Researcher: The target is a cupin domain-containing protein from Burkholderiales, possibly just one domain of it: MAQKHLEPGTKMNLSPLGIALGAARTTAVVKGRQLEVVRIVLLAGKRMKEHHVPGEMTVHCLEGCIEFQTPQTLHVLEPGDFVHLEAAAPHALHALKDSSALVTIVIGSV

The starting binder is a nanobody, numbered sequentially rather than by an antibody scheme: QVQLVESGGGLVQAEGSLRLSCLVSGDVKDYGVLGWYRQAPGKQREFVARITSSDTISYADSVRGRFTISKDNSKKTLYLQMGSLQPEDTAVYYCRLITRDDYWGQGTQVTVSS

Predicted starting complex, target first:
């Protein structure tokens, strides 16, 4: 493995991990100047307590089932569901099943 | 050990109503989300409505305002009240319990005639 992150201009397959999910770990996919992309892995029962990030973010559920708490409501994310959060929006996660999701975070200035 | 049994499906005219029931039997120990899904012939199964353990309810856009999900914990029963039914609602309706393990019912046919 020559690189930890995806090189600009190249492709990576980000399909559900399937049977490999139980042994998988959260990995950074892209670490650019203006954005970061992470595949998060949350095994059944795992929680991420309420927090926020400074930039805008998206969450795209790839597999499993994740309870995604915002101030407005509790979303249940299934594969294919997509959520956009404004900068600094509070959120929490709770995996009902072994899950992975693709998270994109704005990290660059303006 | 956990079983879900749907009932209440049938043939109904457009603009009619039906109430589906789902009896949850067995020893349910895990935190869970209860929901209804449906599958029309030749289509993928789609979400209809769900209720979380904290009683947060959500609906698919296509049924919001016409369908009402509820549960009776003492009877271990999940309900779907379907009103203003249209031919597009024709499908097999499945009850689902989401825990560490997925549990599905066998389904109940709903057919809406014009």
């Amino acid at each position: 493995m020559a690189q930890k992150h995806l090189e600009p201009g190249t492709k990576m397959n980000l399909s559900p991990l399937g049977i490999a999910l139980g042994a998988a770990r959260t990995t950074a996919v892209v670490k650019g100047r203006q954005l970061e992309v992470v595949r998060i892995v949350l095994l059944a029962g795992k929680r991420m307590k309420e927090h926020h990030v400074p930039g805008e973010m998206t969450v795209h559920c790839l597999e499993g089932c994740i309870e995604f708490q915002t101030p407005q409501t509790l979303h249940v994310l299934e594969p294919g569901d997509f959520v956009h959060l404004e900068a600094a929006a509070p959120h929490a996660l709770h995996a009902l099943k072994d899950s992975s999701a693709l998270v994109t975070i704005v990290i660059g200035s303006v | 050990q956990v079983q879900l049994v749907e009932s209440g499906g049938g043939l109904v005219q457009a603009e009619g109503s039906l109430r589906l029931s789902c009896l949850v039997s067995g020893d349910v120990k895990d935190y869970g989300v209860l929901g209804w899904y449906r599958q029309a012939p030749g289509k993928q199964r789609e979400f209809v409505a769900r209720i979380t353990s904290s009683d947060t309810i959500s609906y698919a856009d296509s049924v919001r305002g016409r369908f009402t999900i509820s549960k009776d914990n003492s009877k271990k029963t999940l309900y779907l009240q379907m009103g203003s039914l249209q031919p597009e609602d024709t499908a097999v309706y499945y009850c689902r319990l989401i825990t560490r393990d997925d549990y599905w019912g066998q389904g109940t046919q709903v057919t809406v005639s014009s």

What is the site like?

Modeller: It spans strands and loops of the target, with hydrophobic L74, V76 and L96 alongside charged E78 and K97. The structures and binding outcomes here are all predictions, with no measurements behind them.

Researcher: True or false: with V33K and R100M, the binder no longer binds as well as the starting baseline.

Modeller: True, predicted binding is far weaker. V33 in CDR1 rests against target L96, while R100 in CDR3 touches target A44 and hydrogen-bonds to its backbone. The variant has no reliable pose. Burying a charge or losing that bond could be responsible.

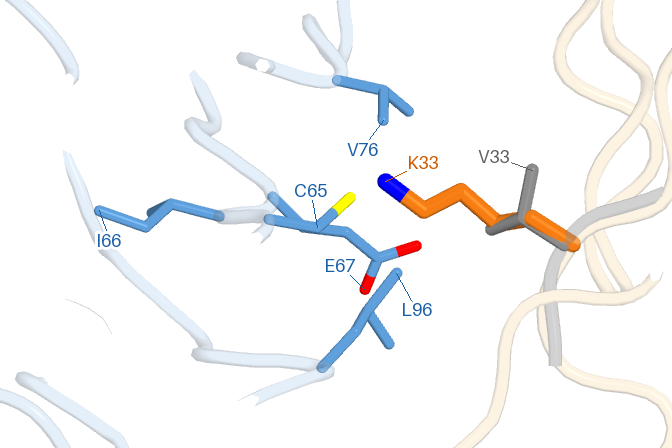
V33K overlaid on the baseline pose near target E67, V76 and L96, with the old side chain gray, the new one orange and target residues blue. Dashes in these pictures mark polar contacts in a single prediction; the description keeps to bonds found in a majority of the models.

Researcher: Does the variant with I98E and D102E lose or gain affinity?

Modeller: It loses a great deal of predicted affinity and cannot be placed confidently. In CDR3, I98 packs against target C65, L96 and K97, and D102 forms a salt bridge with that lysine. Glutamate may suit the packing site poorly, though lengthening the acid at 102 could also matter.

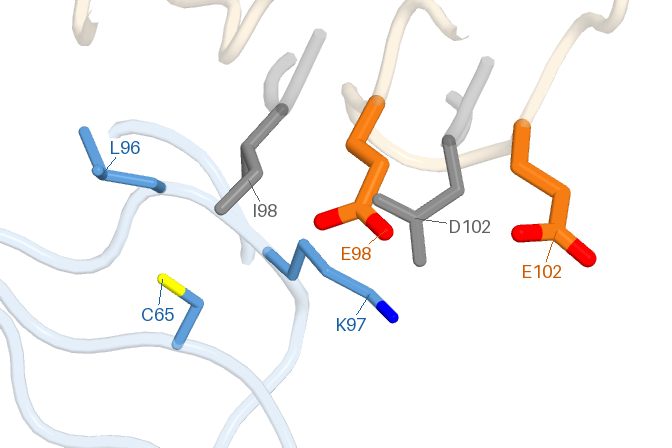
I98E and D102E with target C65, L96 and K97.

Researcher: Identify the impact of T56S with T99I.

Modeller: Predicted binding strength falls sharply, leaving the pose uncertain. T56 in CDR2 leans on target L74, and serine removes a methyl group there. T99 in CDR3 only grazes target L96 and K97. These contacts hardly explain so large a drop.

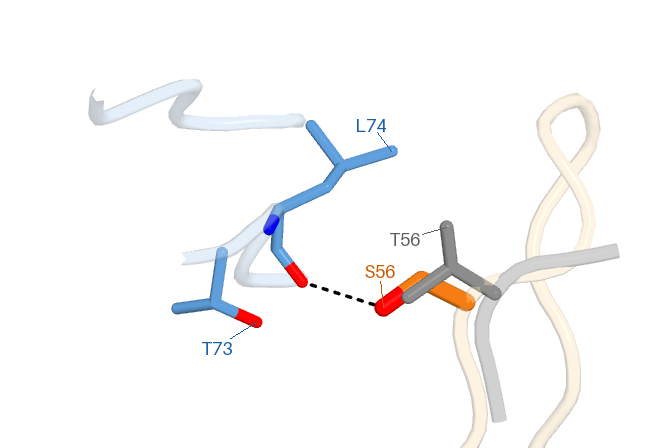
T56S with target T73 and L74.

Researcher: True or false: T56I with T99V binds less well than the baseline.

Modeller: True, it is predicted to bind much less well, with no dependable pose. Both threonines lose their hydroxyls. Isoleucine looks a reasonable partner for target L74, so the contacts give no clear cause.

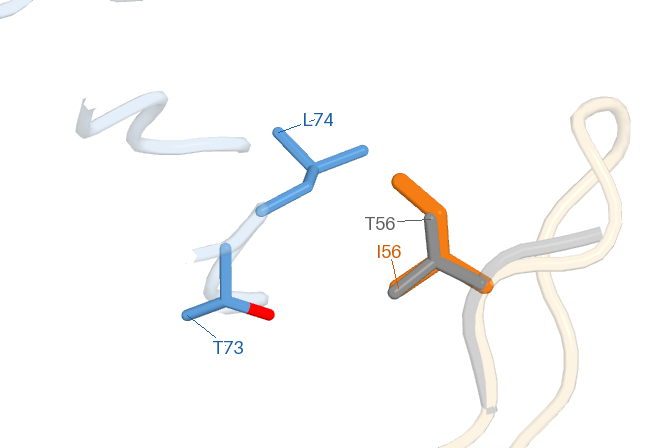
T56I overlaid on the baseline pose beside target T73 and L74.

Researcher: Is affinity lost or gained with V33H and S54L?

Modeller: Much is lost in the prediction, along with any clear pose. Histidine puts a polar ring where valine meets target L96, which may fit badly. Leucine also enlarges CDR2's S54, which only brushes target L74, so either could be the cause.

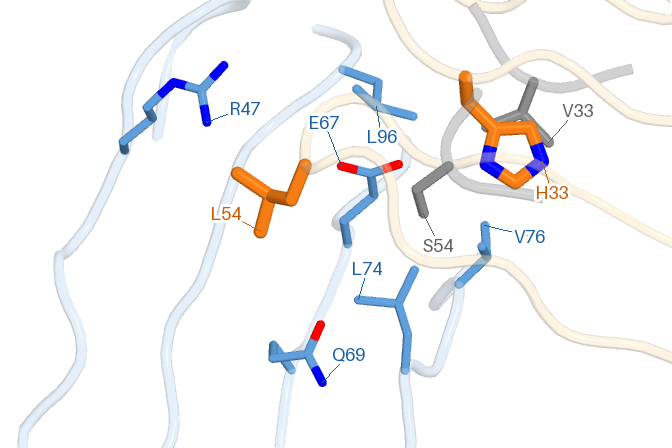
V33H and S54L with target E67, L74, V76 and L96.

Researcher: What do R96D and D102Q do to binding strength?

Modeller: The computed strength drops steeply, and no pose is convincing. Binder R96 in CDR3 pairs with target E78, although it also lies near the like-charged K97. Aspartate would repel E78, and glutamine at 102 gives up the salt bridge to K97.

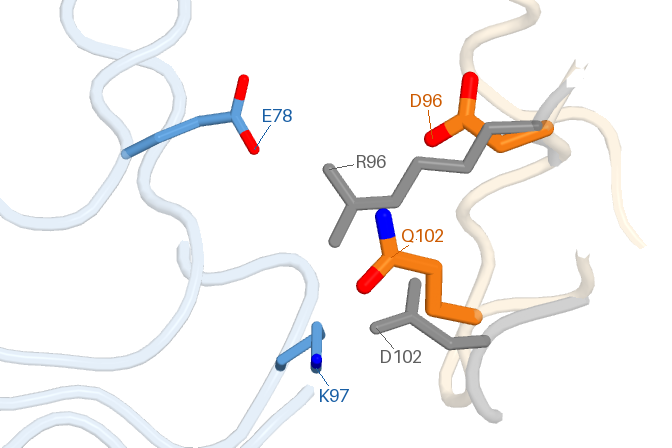
R96D and D102Q overlaid on the baseline pose near target E78 and K97.

Researcher: True or false: I98H alone weakens binding.

Modeller: True, and the predicted loss is large. Without isoleucine against target C65, L96 and K97, the binder has no settled placement. Together with the glutamate variant, this suggests that position 98 needs an aliphatic side chain.

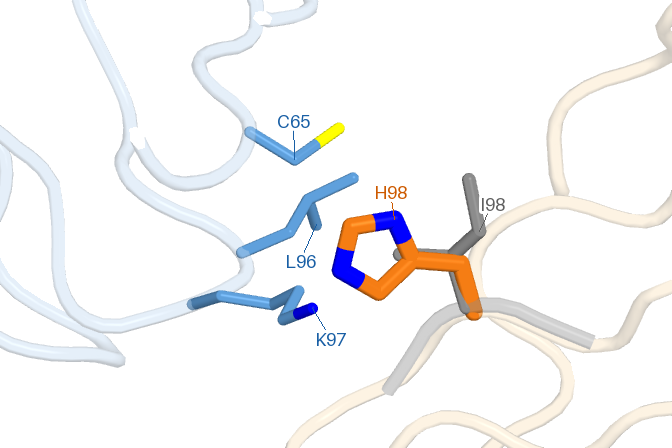
I98H overlaid on the baseline pose by target C65, L96 and K97.

Researcher: Does Y31L lose or gain affinity?

Modeller: Neither, as predicted affinity is about the same. This CDR1 position makes no lasting target contact as tyrosine or leucine, which probably explains the tolerance. The baseline keeps tyrosine.

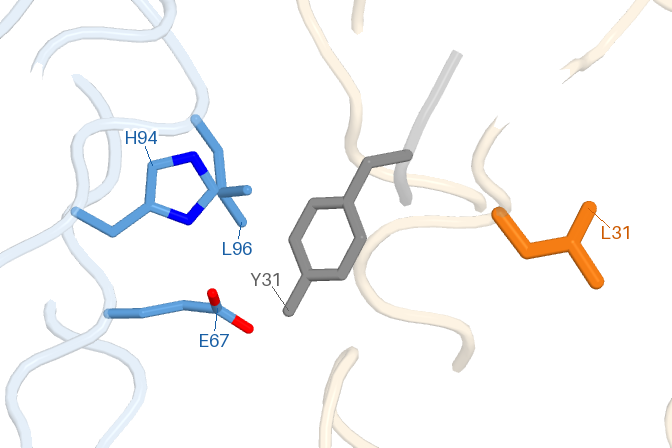
Y31L with target E67, H94 and L96.

Researcher: Identify the impact of R96E.

Modeller: Modelled binding strength decreases greatly, and the pose becomes unreliable. An acid might have paired with target K97, but it replaces arginine's attraction to target E78 with repulsion. The E78 salt bridge appears to matter more.

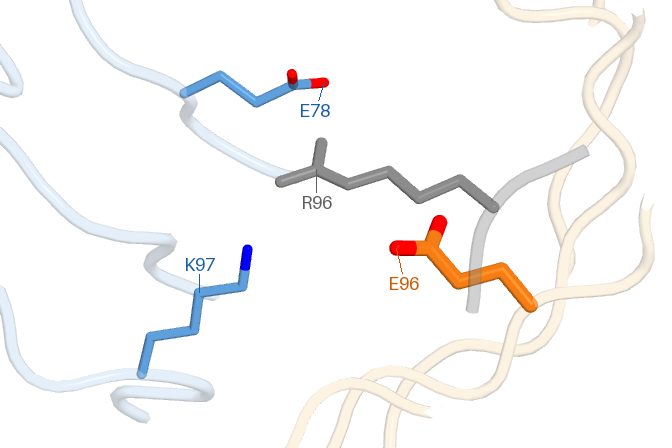
R96E with target E78 and K97.

Researcher: True or false: T52I with R100E binds less well than the baseline.

Modeller: True, far less well by prediction, with no trustworthy pose. T52 in CDR2 sits against target L74, where isoleucine adds bulk. Glutamate reverses the charge of R100, the binder's contact with target A44. Their effects cannot be separated.

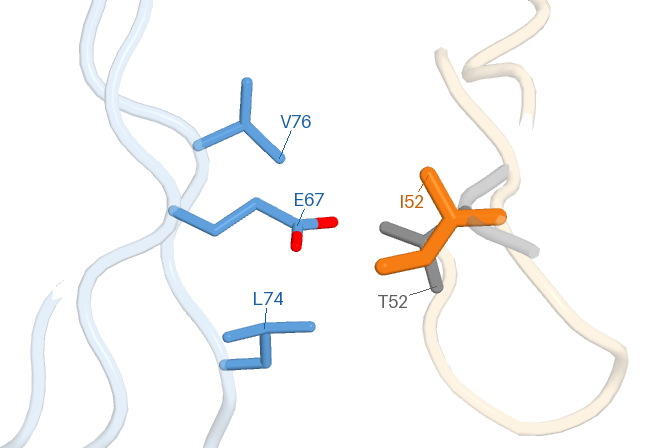
T52I overlaid on the baseline pose near target E67, L74 and V76.

Researcher: Does V33L lose or gain affinity?

Modeller: It gains predicted affinity and becomes the baseline. Leucine keeps the contact with target L96 and also reaches V76. Binder S53 in CDR2 gains hydrogen bonds to target E67 and H94, while framework Y37 loses its hydrogen bond to target E78 and CDR2's R50 loses its salt bridge there. The longer side chain seems to bridge two hydrophobic residues and reseat the binder, without the polarity of lysine or histidine.

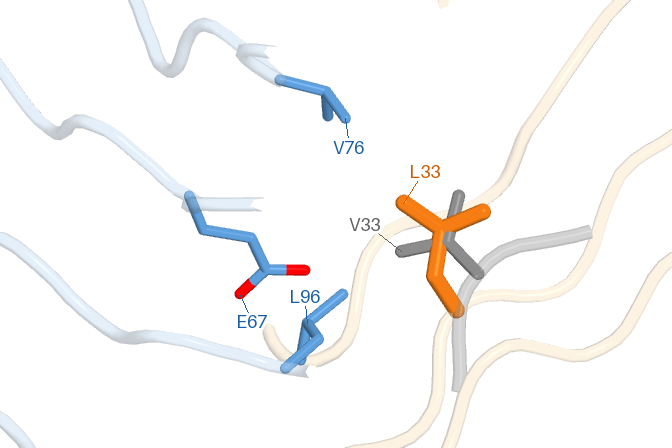
V33L with target E67, V76 and L96.

Researcher: What is the effect of Y31I with R50V?

Modeller: Predicted binding is much weaker, with no credible pose. Binder Y31 has no stable contact, but R50 still lies against target V76. Losing arginine's long side chain is the likelier cause, though this pair does not isolate it.

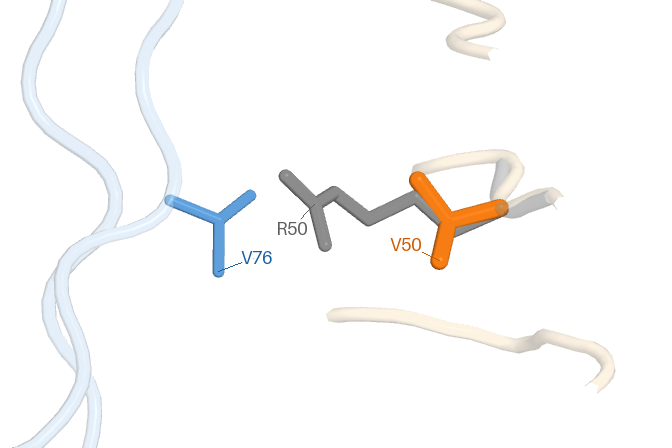
R50V overlaid on the baseline pose beside target V76.

Researcher: True or false: with Y31V and S58Q, the binder no longer matches the baseline's affinity.

Modeller: False in the sense of a loss: it is predicted to bind better, and both substitutions carry forward. Position 31 still has no steady contact. In CDR2, glutamine hydrogen-bonds to the backbone of target L74, where S58 made no lasting contact. The extra reach plausibly helps, although the substitutions come together.

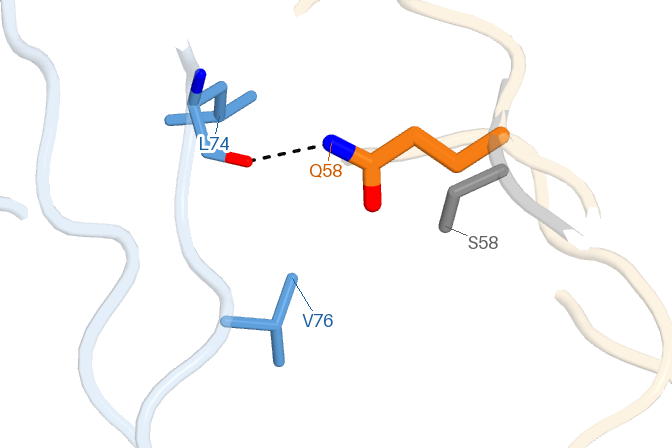
S58Q with target L74 and V76.

Researcher: Is affinity lost or gained with T56I and T99L?

Modeller: It is gained in the prediction, and this becomes the baseline. Binder I56 covers target L74 as threonine does, perhaps with a better hydrophobic match, while L99 still only skims target L96. T56I also appears in a much weaker variant, with T99V on the starting design, so the partner substitution or the background evidently matters.

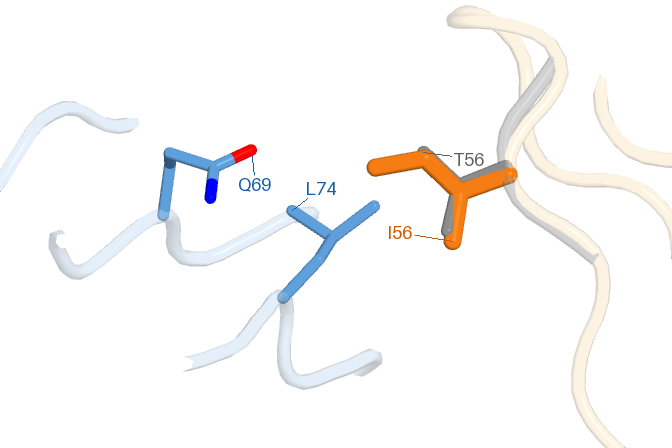
T56I with target Q69 and L74.

Researcher: Identify the impact of R50M with R96N.

Modeller: Expected binding strength plunges, and the placement is uncertain. Methionine might preserve some of R50's packing on target V76, but asparagine cannot replace R96's salt bridge to target E78. That fits the other losses at 96, without clearing R50M.

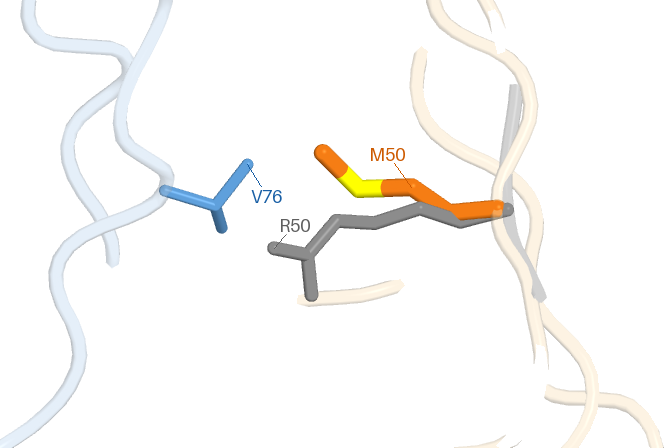
R50M overlaid on the baseline pose beside target V76.

Researcher: True or false: S53K with R100W binds less well than the baseline.

Modeller: True, the predicted loss is severe and no firm pose remains. Binder S53 hydrogen-bonds to target E67 and H94, and lysine may be too long there despite complementing E67's charge. R100 rests on target A44 and makes a backbone-to-backbone hydrogen bond with target L96, an arrangement that bulky tryptophan could disturb.

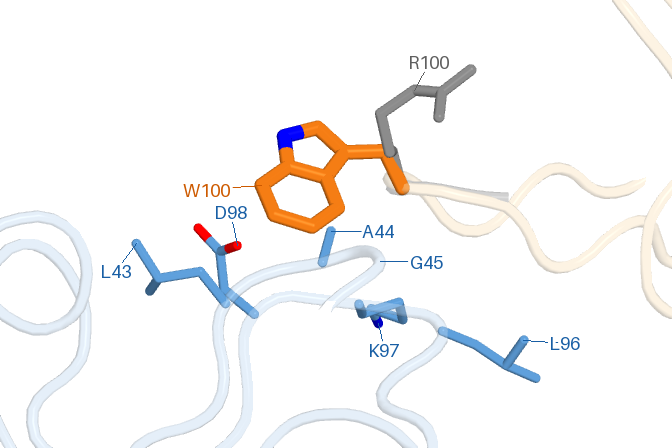
R100W overlaid on the baseline pose near target A44, L96 and K97.

Researcher: Which design is best overall?

Modeller: The one carrying Y31V, V33L, T56I, S58Q and T99L. It has a confidently modelled interface and is predicted to bind far better than the start: QVQLVESGGGLVQAEGSLRLSCLVSGDVKDVGLLGWYRQAPGKQREFVARITSSDIIQYADSVRGRFTISKDNSKKTLYLQMGSLQPEDTAVYYCRLILRDDYWGQGTQVTVSS

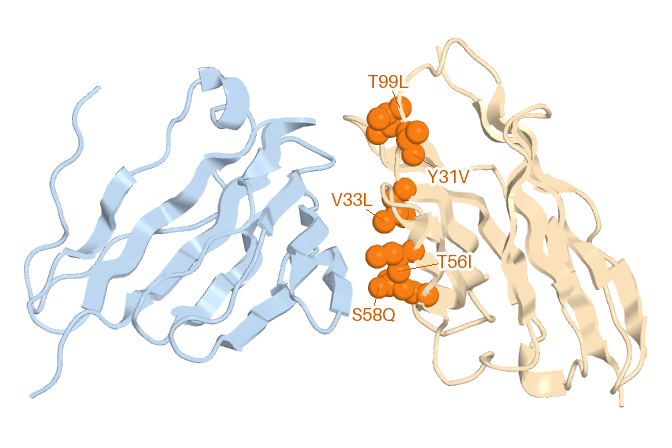
The whole final complex, with the target pale blue, the binder pale orange and side chains that differ from the start as orange spheres.

Researcher: What does this target want from a binder?

Modeller: The predictions favor aliphatic side chains over its hydrophobic residues: binder L33 across target V76 and L96, and I98 against target C65, L96 and K97. Target L74 is covered by binder T52 and, in this background, I56, with Q58 reaching its backbone. A small polar S53 suits target E67 and H94.

Among the binder's charged residues, they favor keeping R96 opposite target E78 and D102 opposite target K97, even though D102 also lies near E78. Binder R50 and R100 are worth retaining for their contacts with target V76 and A44, although neither is ever changed alone. Position 31 tolerates some change.

The clearest things to avoid are an acid at binder position 96 and histidine at 98. Paired substitutions also argue, less directly, against an acid at 98 and polar or charged side chains at 33.